Designing a Minibinder for Gp40

The starting design is a 70-residue minibinder whose two helices lie against a largely helical surface of its target, Gp40. Every structure and outcome here is a computational prediction, untested by experiment.

Target sequence: MPLLSHYAVTTGLADTAHIIHHTGGTLRTATDIASRINTLNPDIDLDHQINQLLSIETDLYNIYKTINTILQEQA

Starting design: MSRRKASSSLAAKLARLARTIESIISKLESVASDSDDDSDDDDDLSPVLRALREATRGLRDAVEELRAEE

Structure prediction before any mutation:
């Protein structure tokens, strides 16, 4: 196995973790704004969508932890 | 669990989450189109949609990274 091939695999997981971390923050912003709109404008019923977003945020955090665990095992 | 199997499982989970966000985007676009207020307003759905579209792009990038390792 060439060294560059091993390096590229490790870098890919680290890049993935970084992307997921950033994406989680972006989703948190979307959820916060949607929650404010839902509170201020109850005629726009967003309860289901907000619940879906909260579930997605939880799932992303768990995936992020899983990737970090894999990276630690590769250290 | 092997690294290849773990990466494939994570990619599948991320792809599913991206599809769920796309479903939410479609719902919000429908809600927004029933409103005539789509410019730089403070209380509209535009910033939510922008953030969700960015998030979807991020998840698709993550899937591509994981699948490129296979």
């Amino acid at each position: 196995m060439p060294l560059l091939s091993h390096y590229a695999v490790t870098t890919g997981l680290a890049d993935t973790a970084h992307i997921i971390h950033h994406t989680g923050g972006t989703l948190r912003t979307a959820t916060d704004i949607a929650s404010r709109i839902n509170t201020l404008n109850p005629d726009i019923d967003l309860d289901h969508q907000i619940n879906q977003l909260l579930s997605i945020e939880t799932d992303l955090y768990n995936i992020y932890k899983t990737i970090n665990t894999i990276l630690q095992e590769q250290a | 669990m092997s690294r290849r199997k773990a990466s494939s499982s994570l990619a599948a989970k991320l792809a599913r989450l991206a599809r769920t966000i796309e479903s939410i985007i479609s719902k919000l676009e429908s809600v927004a189109s029933d409103s005539d207020d789509d410019s730089d307003d403070d209380d509209d759905l535009s910033p939510v949609l922008r953030a969700l579209r960015e998030a979807t792009r991020g998840l698709r990038d993550a899937v591509e990274e994981l699948r490129a390792e296979e």

On the binder's first helix, Leu10, Leu14, Leu17, Ile21 and Ile24 rest against a mostly hydrophobic stretch of the target that includes Leu53, Ile56, Leu60 and Ile63. The second helix, from binder Leu45 to Glu69, runs along the target from Ile37 back to Gly12. All mutations are in the binder, and each variant is compared with its parent, the best design so far.

Is R3H/A51I/E54H expected to be affinity-enhancing or affinity-reducing?

Result: Expected to be neither, so the parent stays. His3 gains a hydrogen bond to target Gln74, and Ile51 extends from target Ala30 to Thr26 and Thr29. His54, however, loses the glutamate's hydrogen bond to target His22. Gains and losses may cancel.

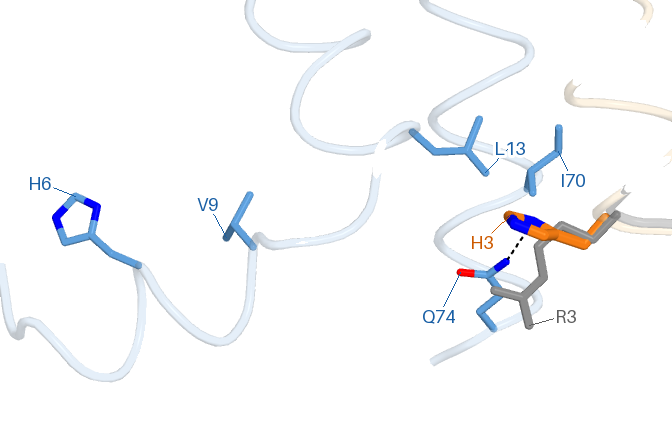
R3H beside target Val9, Leu13, Ile70 and Gln74, with the old side chain gray, the new one orange and target residues blue. The close-ups each come from a single predicted structure, whose polar contacts are dashed; the text follows the consensus of the predictions, so the two can differ.

L17T/D61E/E69M: keep or toss, on predicted binding?

Result: Either; modelled binding is about the same, and the parent stays. The smaller Thr17 holds target Ile56 but lets go of Asp59 and Leu60. Met69 trades a hydrogen bond to the backbone of target Leu13 for packing against Val9 and Leu13. Glu61 remains peripheral.

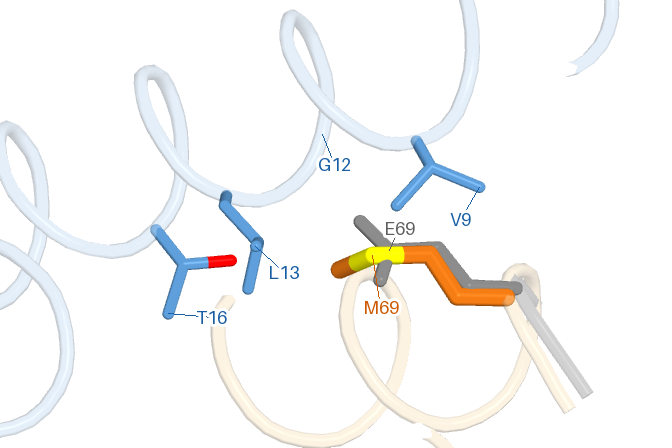
E69M beside target Val9, Gly12, Leu13 and Thr16.

Does A51L/A55V/E65I bring about stronger predicted binding than the parent's?

Result: Yes, stronger binding is predicted, and this becomes the parent. Leu51 adds contacts with target Thr26 and Thr29, and Val55 with target Thr23 and Thr26. Ile65 covers target Gly12 and removes a negative charge near Asp15. Fuller packing and less repulsion are plausible reasons, though no mutation is isolated.

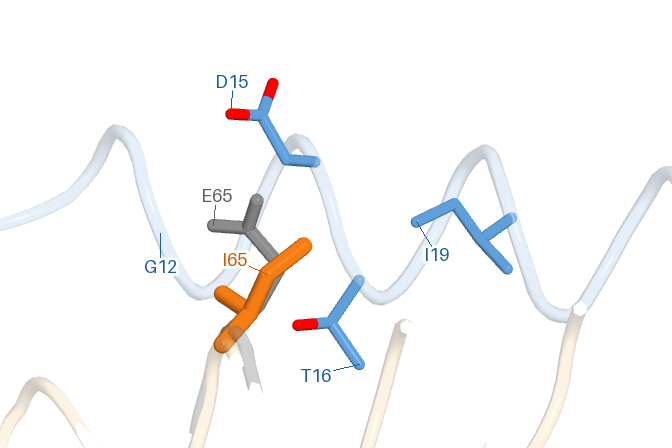
E65I beside target Gly12, Asp15, Thr16 and Ile19.

Would A6R/D41V be a stronger or a weaker candidate in the model?

Result: Stronger, it seems, and both mutations are carried forward. Where alanine hardly reached, Arg6 lies against target Ile70 and forms a salt bridge with Glu73. Val41 meets target Ile44, whereas the aspartate had no stable partner. Either addition could be responsible.

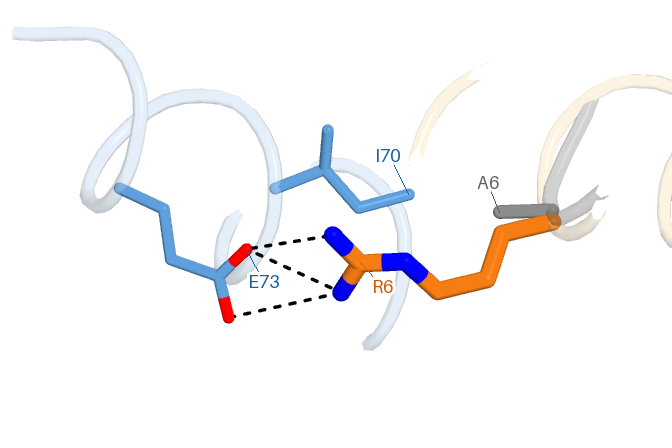
A6R beside target Ile70 and Glu73.

Predict the outcome of S9I/K27R on complex formation.

Result: It is predicted to be essentially unaffected, so neither mutation is kept. Binder position 9 stays clear of the target. Arg27 retains the contact with target Gln49 and adds a hydrogen bond to the Ile44 backbone, without evident benefit.

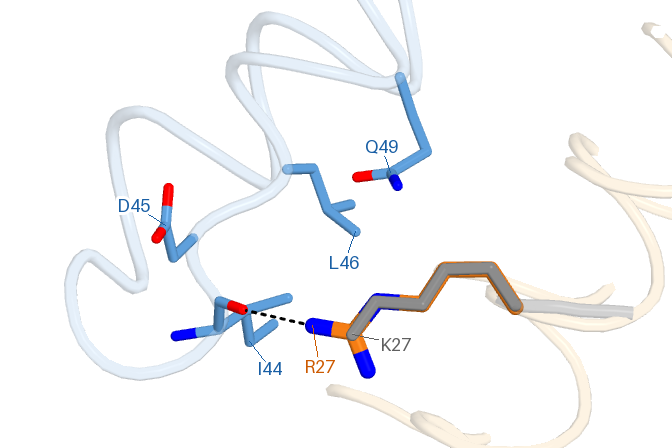
K27R beside target Ile44, Asp45, Leu46 and Gln49.

Should L17H/V31I/S46R go into affinity maturation?

Result: Optional; predicted binding hardly moves, and the parent stays. His17 exchanges packing against target Leu60 for a hydrogen bond to Asp59. Ile31 touches target Ile44 as valine did, and Arg46 finds no lasting partner.

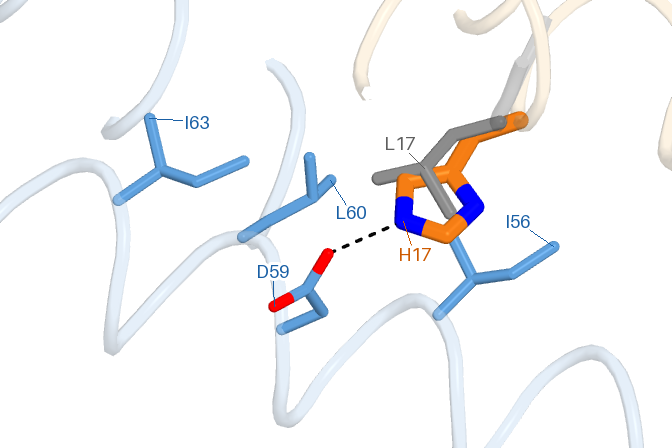
L17H beside target Ile56, Asp59, Leu60 and Ile63.

Is L14H/L52V/L59I expected to raise or lower affinity?

Result: Expected to lower it, so the variant is dropped. His14 loses the leucine's contacts with target Ile20 and Ile63, Val52 only grazes target Ala30, and Ile59 keeps target Thr23 but loses Leu60. The binder also shifts position. Together these leucines probably seat it on the hydrophobic surface.

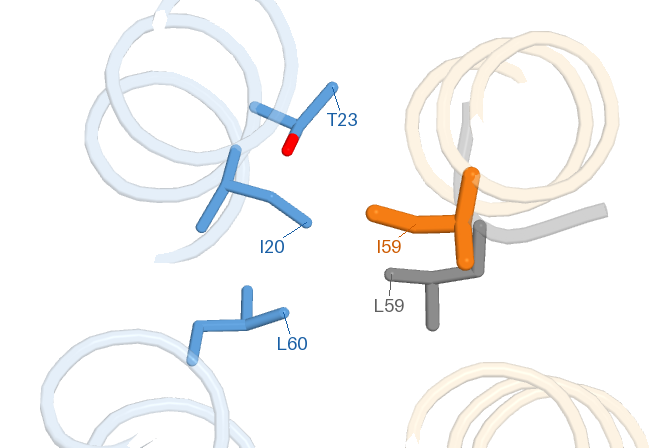
L59I beside target Ile20, Thr23 and Leu60.

R6V/I24L: keep or toss, on computed binding?

Result: Either; computed binding is much the same, and the parent stays. Leu24 preserves the contacts with target Gln49, Gln52 and Leu53. Val6 gives up the salt bridge to target Glu73, which suggests that the bridge is dispensable.

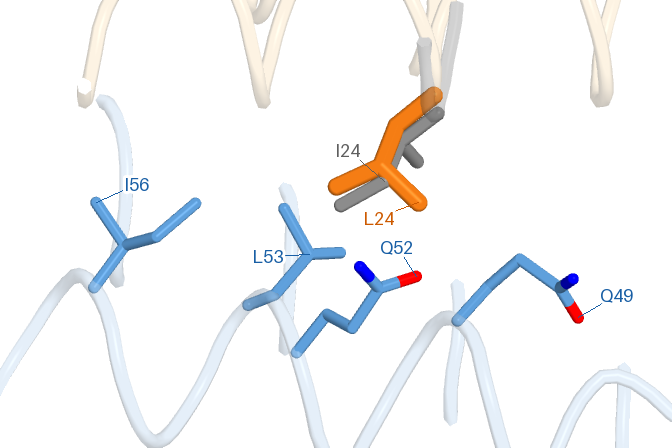
I24L beside target Gln49, Gln52, Leu53 and Ile56.

Does L14Q/L17M/D61E bring about stronger modelled binding?

Result: No; it is predicted to match the parent, which stays. Gln14, though polar, still lies against target Ile20 and Ile63, perhaps because it is more flexible than histidine. Met17 keeps the leucine's partners and adds target Ile63, while Glu61 reaches target Ile19.

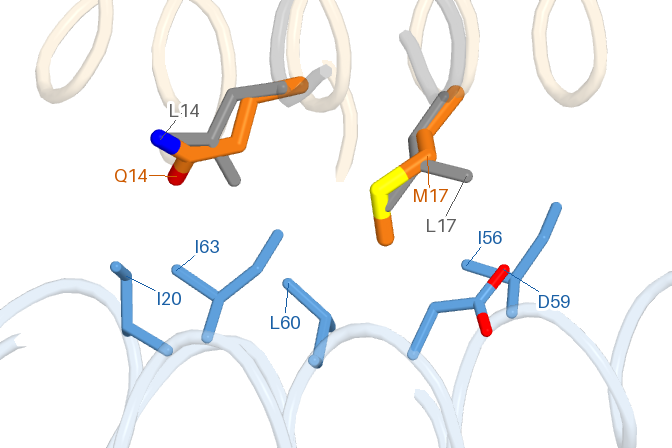
L17M and L14Q beside target Ile20, Ile56, Asp59, Leu60 and Ile63.

Would R6I/L17Y/E69L be a stronger or a weaker predicted binder?

Result: Neither; it seems equivalent and is not adopted. Ile6 retains target Ile70 but cannot pair with Glu73. Tyr17 adds a hydrogen bond to target Asp59, and Leu69 settles against target Leu4, Gly12 and Leu13. These gains may offset the lost salt bridge and a lost contact between binder Leu14 and target Ile63.

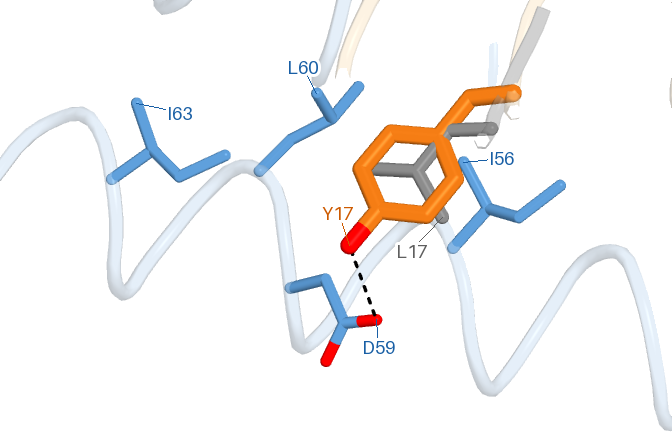
L17Y beside target Ile56, Asp59, Leu60 and Ile63.

Predict the outcome of R6M/K27I/L45A on complex formation.

Result: It is predicted to be disfavored, and the parent stays. Met6 loses the salt bridge, but earlier variants tolerated that. Ile27 still touches target Gln49, though without the lysine's charge, and Ala45 largely withdraws from target Ile37. That lost hydrophobic cover is a plausible but unproven cause.

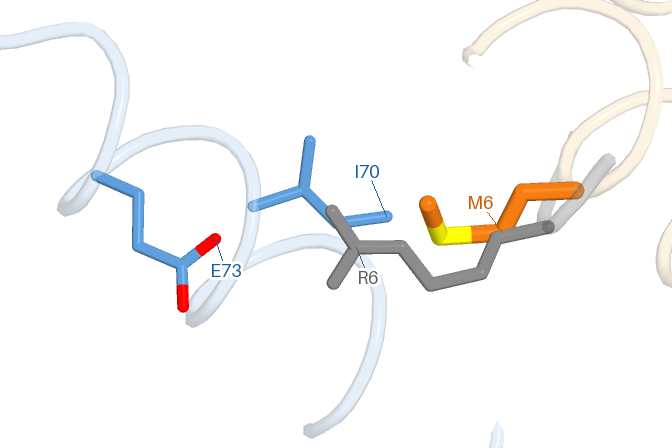
R6M beside target Ile70 and Glu73.

Should L17H/D44A go into affinity maturation?

Result: Optional; binding is predicted to be similar, and the parent stays. His17 again swaps target Leu60 for a hydrogen bond to Asp59. Ala44 touches target Ile37 as the aspartate did, so that contact does not seem to need a charge.

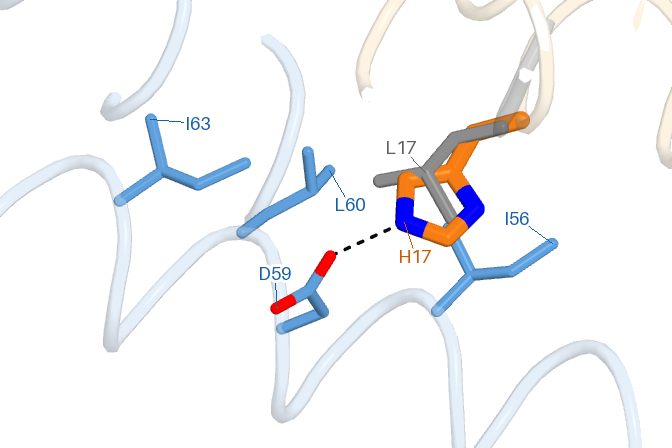
L17H beside target Ile56, Asp59, Leu60 and Ile63.

Is L59K/A62I expected to be affinity-enhancing or affinity-reducing?

Result: Expected to be strongly reducing, so it is discarded. Lys59 keeps target Leu60 but loses Thr23, and brings a charge to a largely nonpolar site, where shedding water is costly. The bulkier Ile62 presses against target Thr16, Ile19 and Ile20, while binder Leu14 loses its contact with that Ile20. The charge is a likely cause, but crowding may contribute.

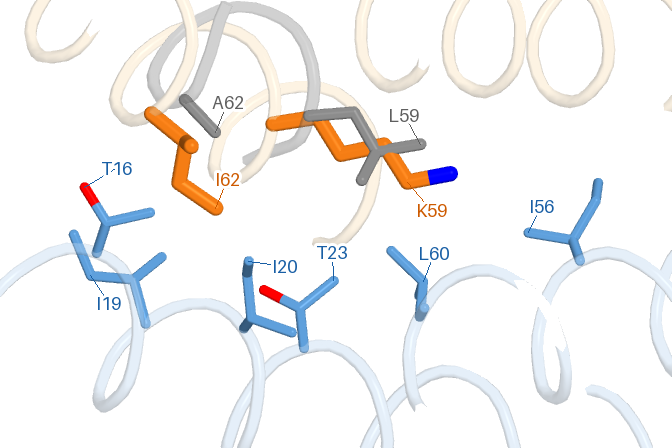
A62I and L59K beside target Thr16, Ile19, Ile20, Thr23, Ile56 and Leu60.

L10V/I24N/I65A: keep or toss, on predicted binding?

Result: Toss; modelled binding worsens. Val10 leaves target Ile63 and Thr66 for Ile67, and Ala65 only brushes target Gly12. Asn24 hydrogen-bonds to target Gln52 but puts a polar amide against Leu53. Each mutation removes hydrophobic bulk, which may explain the decline.

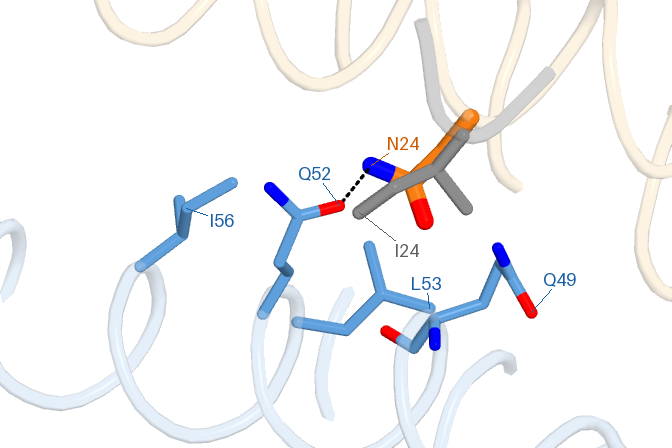
I24N beside target Gln49, Gln52, Leu53 and Ile56.

Does I21V/D44A/V48A bring about stronger computed binding?

Result: No; predicted binding is level with the parent, which stays. Val21 and Ala44 loosen their contacts with target Ile56 and Ile37 respectively, and Ala48 keeps target Ile33 but loses Ala34. New contacts, including binder Lys27 with target Leu46, may compensate.

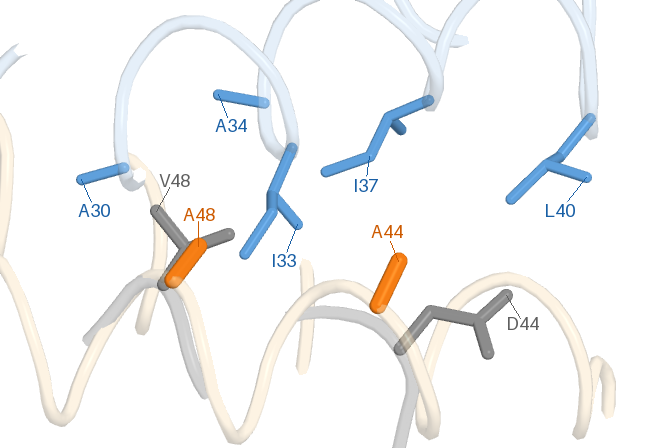
V48A and D44A beside target Ala30, Ile33, Ala34, Ile37 and Leu40.

Would S9D/I24V/V48A be a stronger or a weaker candidate in the model?

Result: Neither, it seems, so the parent is unchanged. Asp9 stays off the interface, and Ala48 again retains target Ile33. Val24 preserves the contacts with target Gln49, Gln52 and Leu53, suggesting that a smaller aliphatic side chain suffices there.

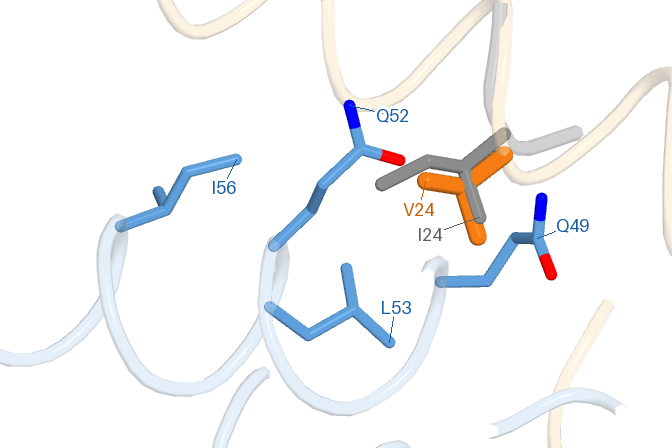
I24V beside target Gln49, Gln52, Leu53 and Ile56.

Predict the outcome of S7I/V48A/E69L on complex formation.

Result: It is predicted to be favored, and this becomes the parent. Ile7 reaches target Leu13, where serine had no steady contact. Leu69 covers target Val9, Gly12 and Leu13, a patch the glutamate scarcely touched, and Ala48 retains target Ile33. V48A and E69L each appeared in neutral variants, so the gain may come from Ile7 or from its pairing with Leu69.

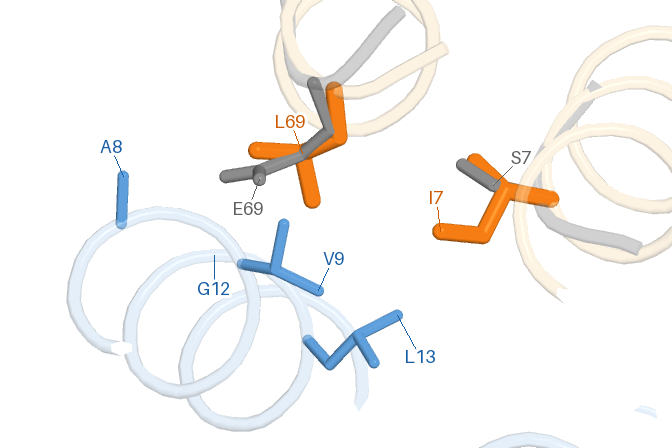
E69L and S7I beside target Ala8, Val9, Gly12 and Leu13.

Should V41L/E54Q/A62V go into affinity maturation?

Result: Optional; computed binding is similar, and the parent stays. Leu41 keeps target Asn41 and Ile44, and Gln54 remains marginal. Val62 touches the same target residues as Ile62 did, now without penalty. This points toward Lys59 as the earlier problem, although valine is smaller than isoleucine.

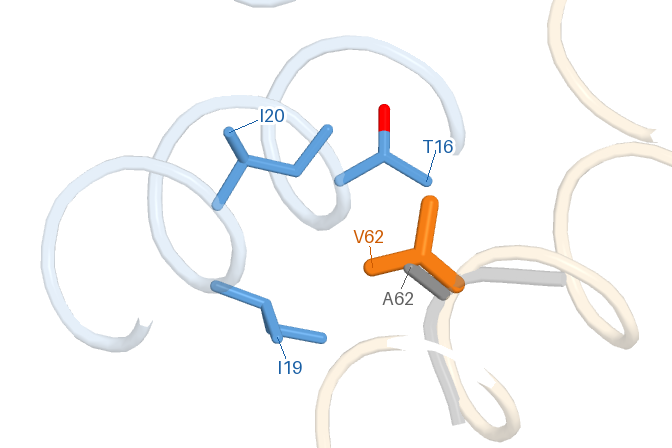
A62V beside target Thr16, Ile19 and Ile20.

Is K13R/L49I expected to raise or lower affinity?

Result: Expected to do neither, so the parent stays. Arg13 keeps the lysine's charge and its contact with target Ile63, but loses Asp59. Binder position 49 has no stable target contact with either side chain.

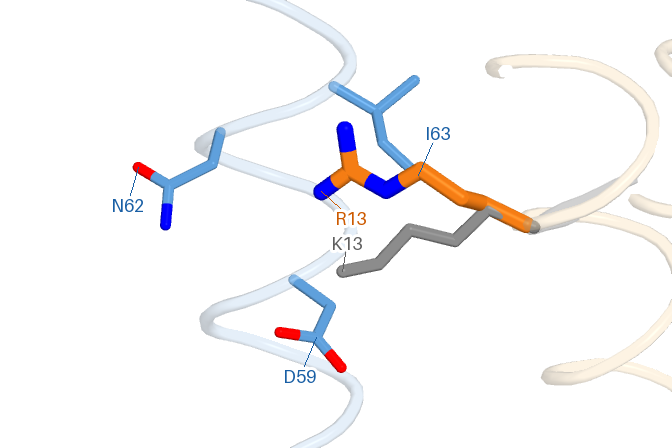
K13R beside target Asp59, Asn62 and Ile63.

The best design overall carries A6R/S7I/D41V/V48A/A51L/A55V/E65I/E69L. It is predicted to bind far better than the starting design, with a confidently modelled interface.

Final design: MSRRKRISSLAAKLARLARTIESIISKLESVASDSDDDSDVDDDLSPALRLLREVTRGLRDAVEILRALE

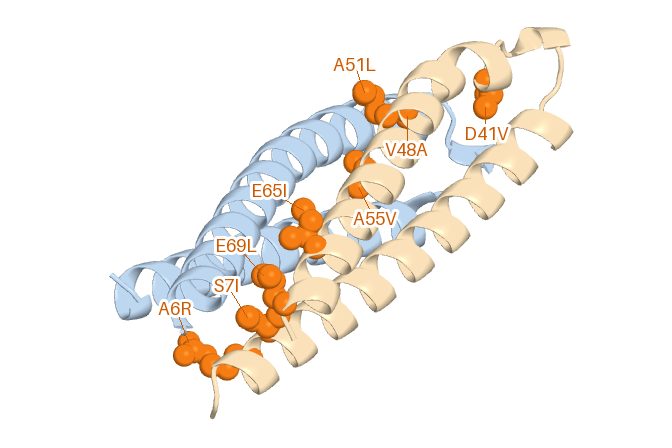
The final complex, with the target pale blue, the binder pale orange and side chains that differ from the start as orange spheres.

The predictions favor broad hydrophobic coverage of Gp40. The core appears to rest on binder Leu10 and Leu14 against target Ile63, an aliphatic residue at binder position 24 against target Leu53, and binder Leu59 against target Thr23 and Leu60. Binder Leu45 and Leu52 continue it over target Ile37 and Ala30.

The improved designs add aliphatic side chains at binder positions 51 and 55 around target Thr26, at 7, 65 and 69 around target Gly12 and Leu13, and at 41 by target Ile44. Arginine suits binder position 6, though its salt bridge seems optional. Binder position 17 accepts varied side chains, 48 can be small, and extra hydrogen bonds bring no clear predicted gain.

Although the mutations were tested in groups, the predictions argue most against a charge at binder position 59. They also suggest avoiding an acid near target Asp15, histidine at binder position 14, asparagine at 24, and smaller side chains at 10, 45, 52 and 65.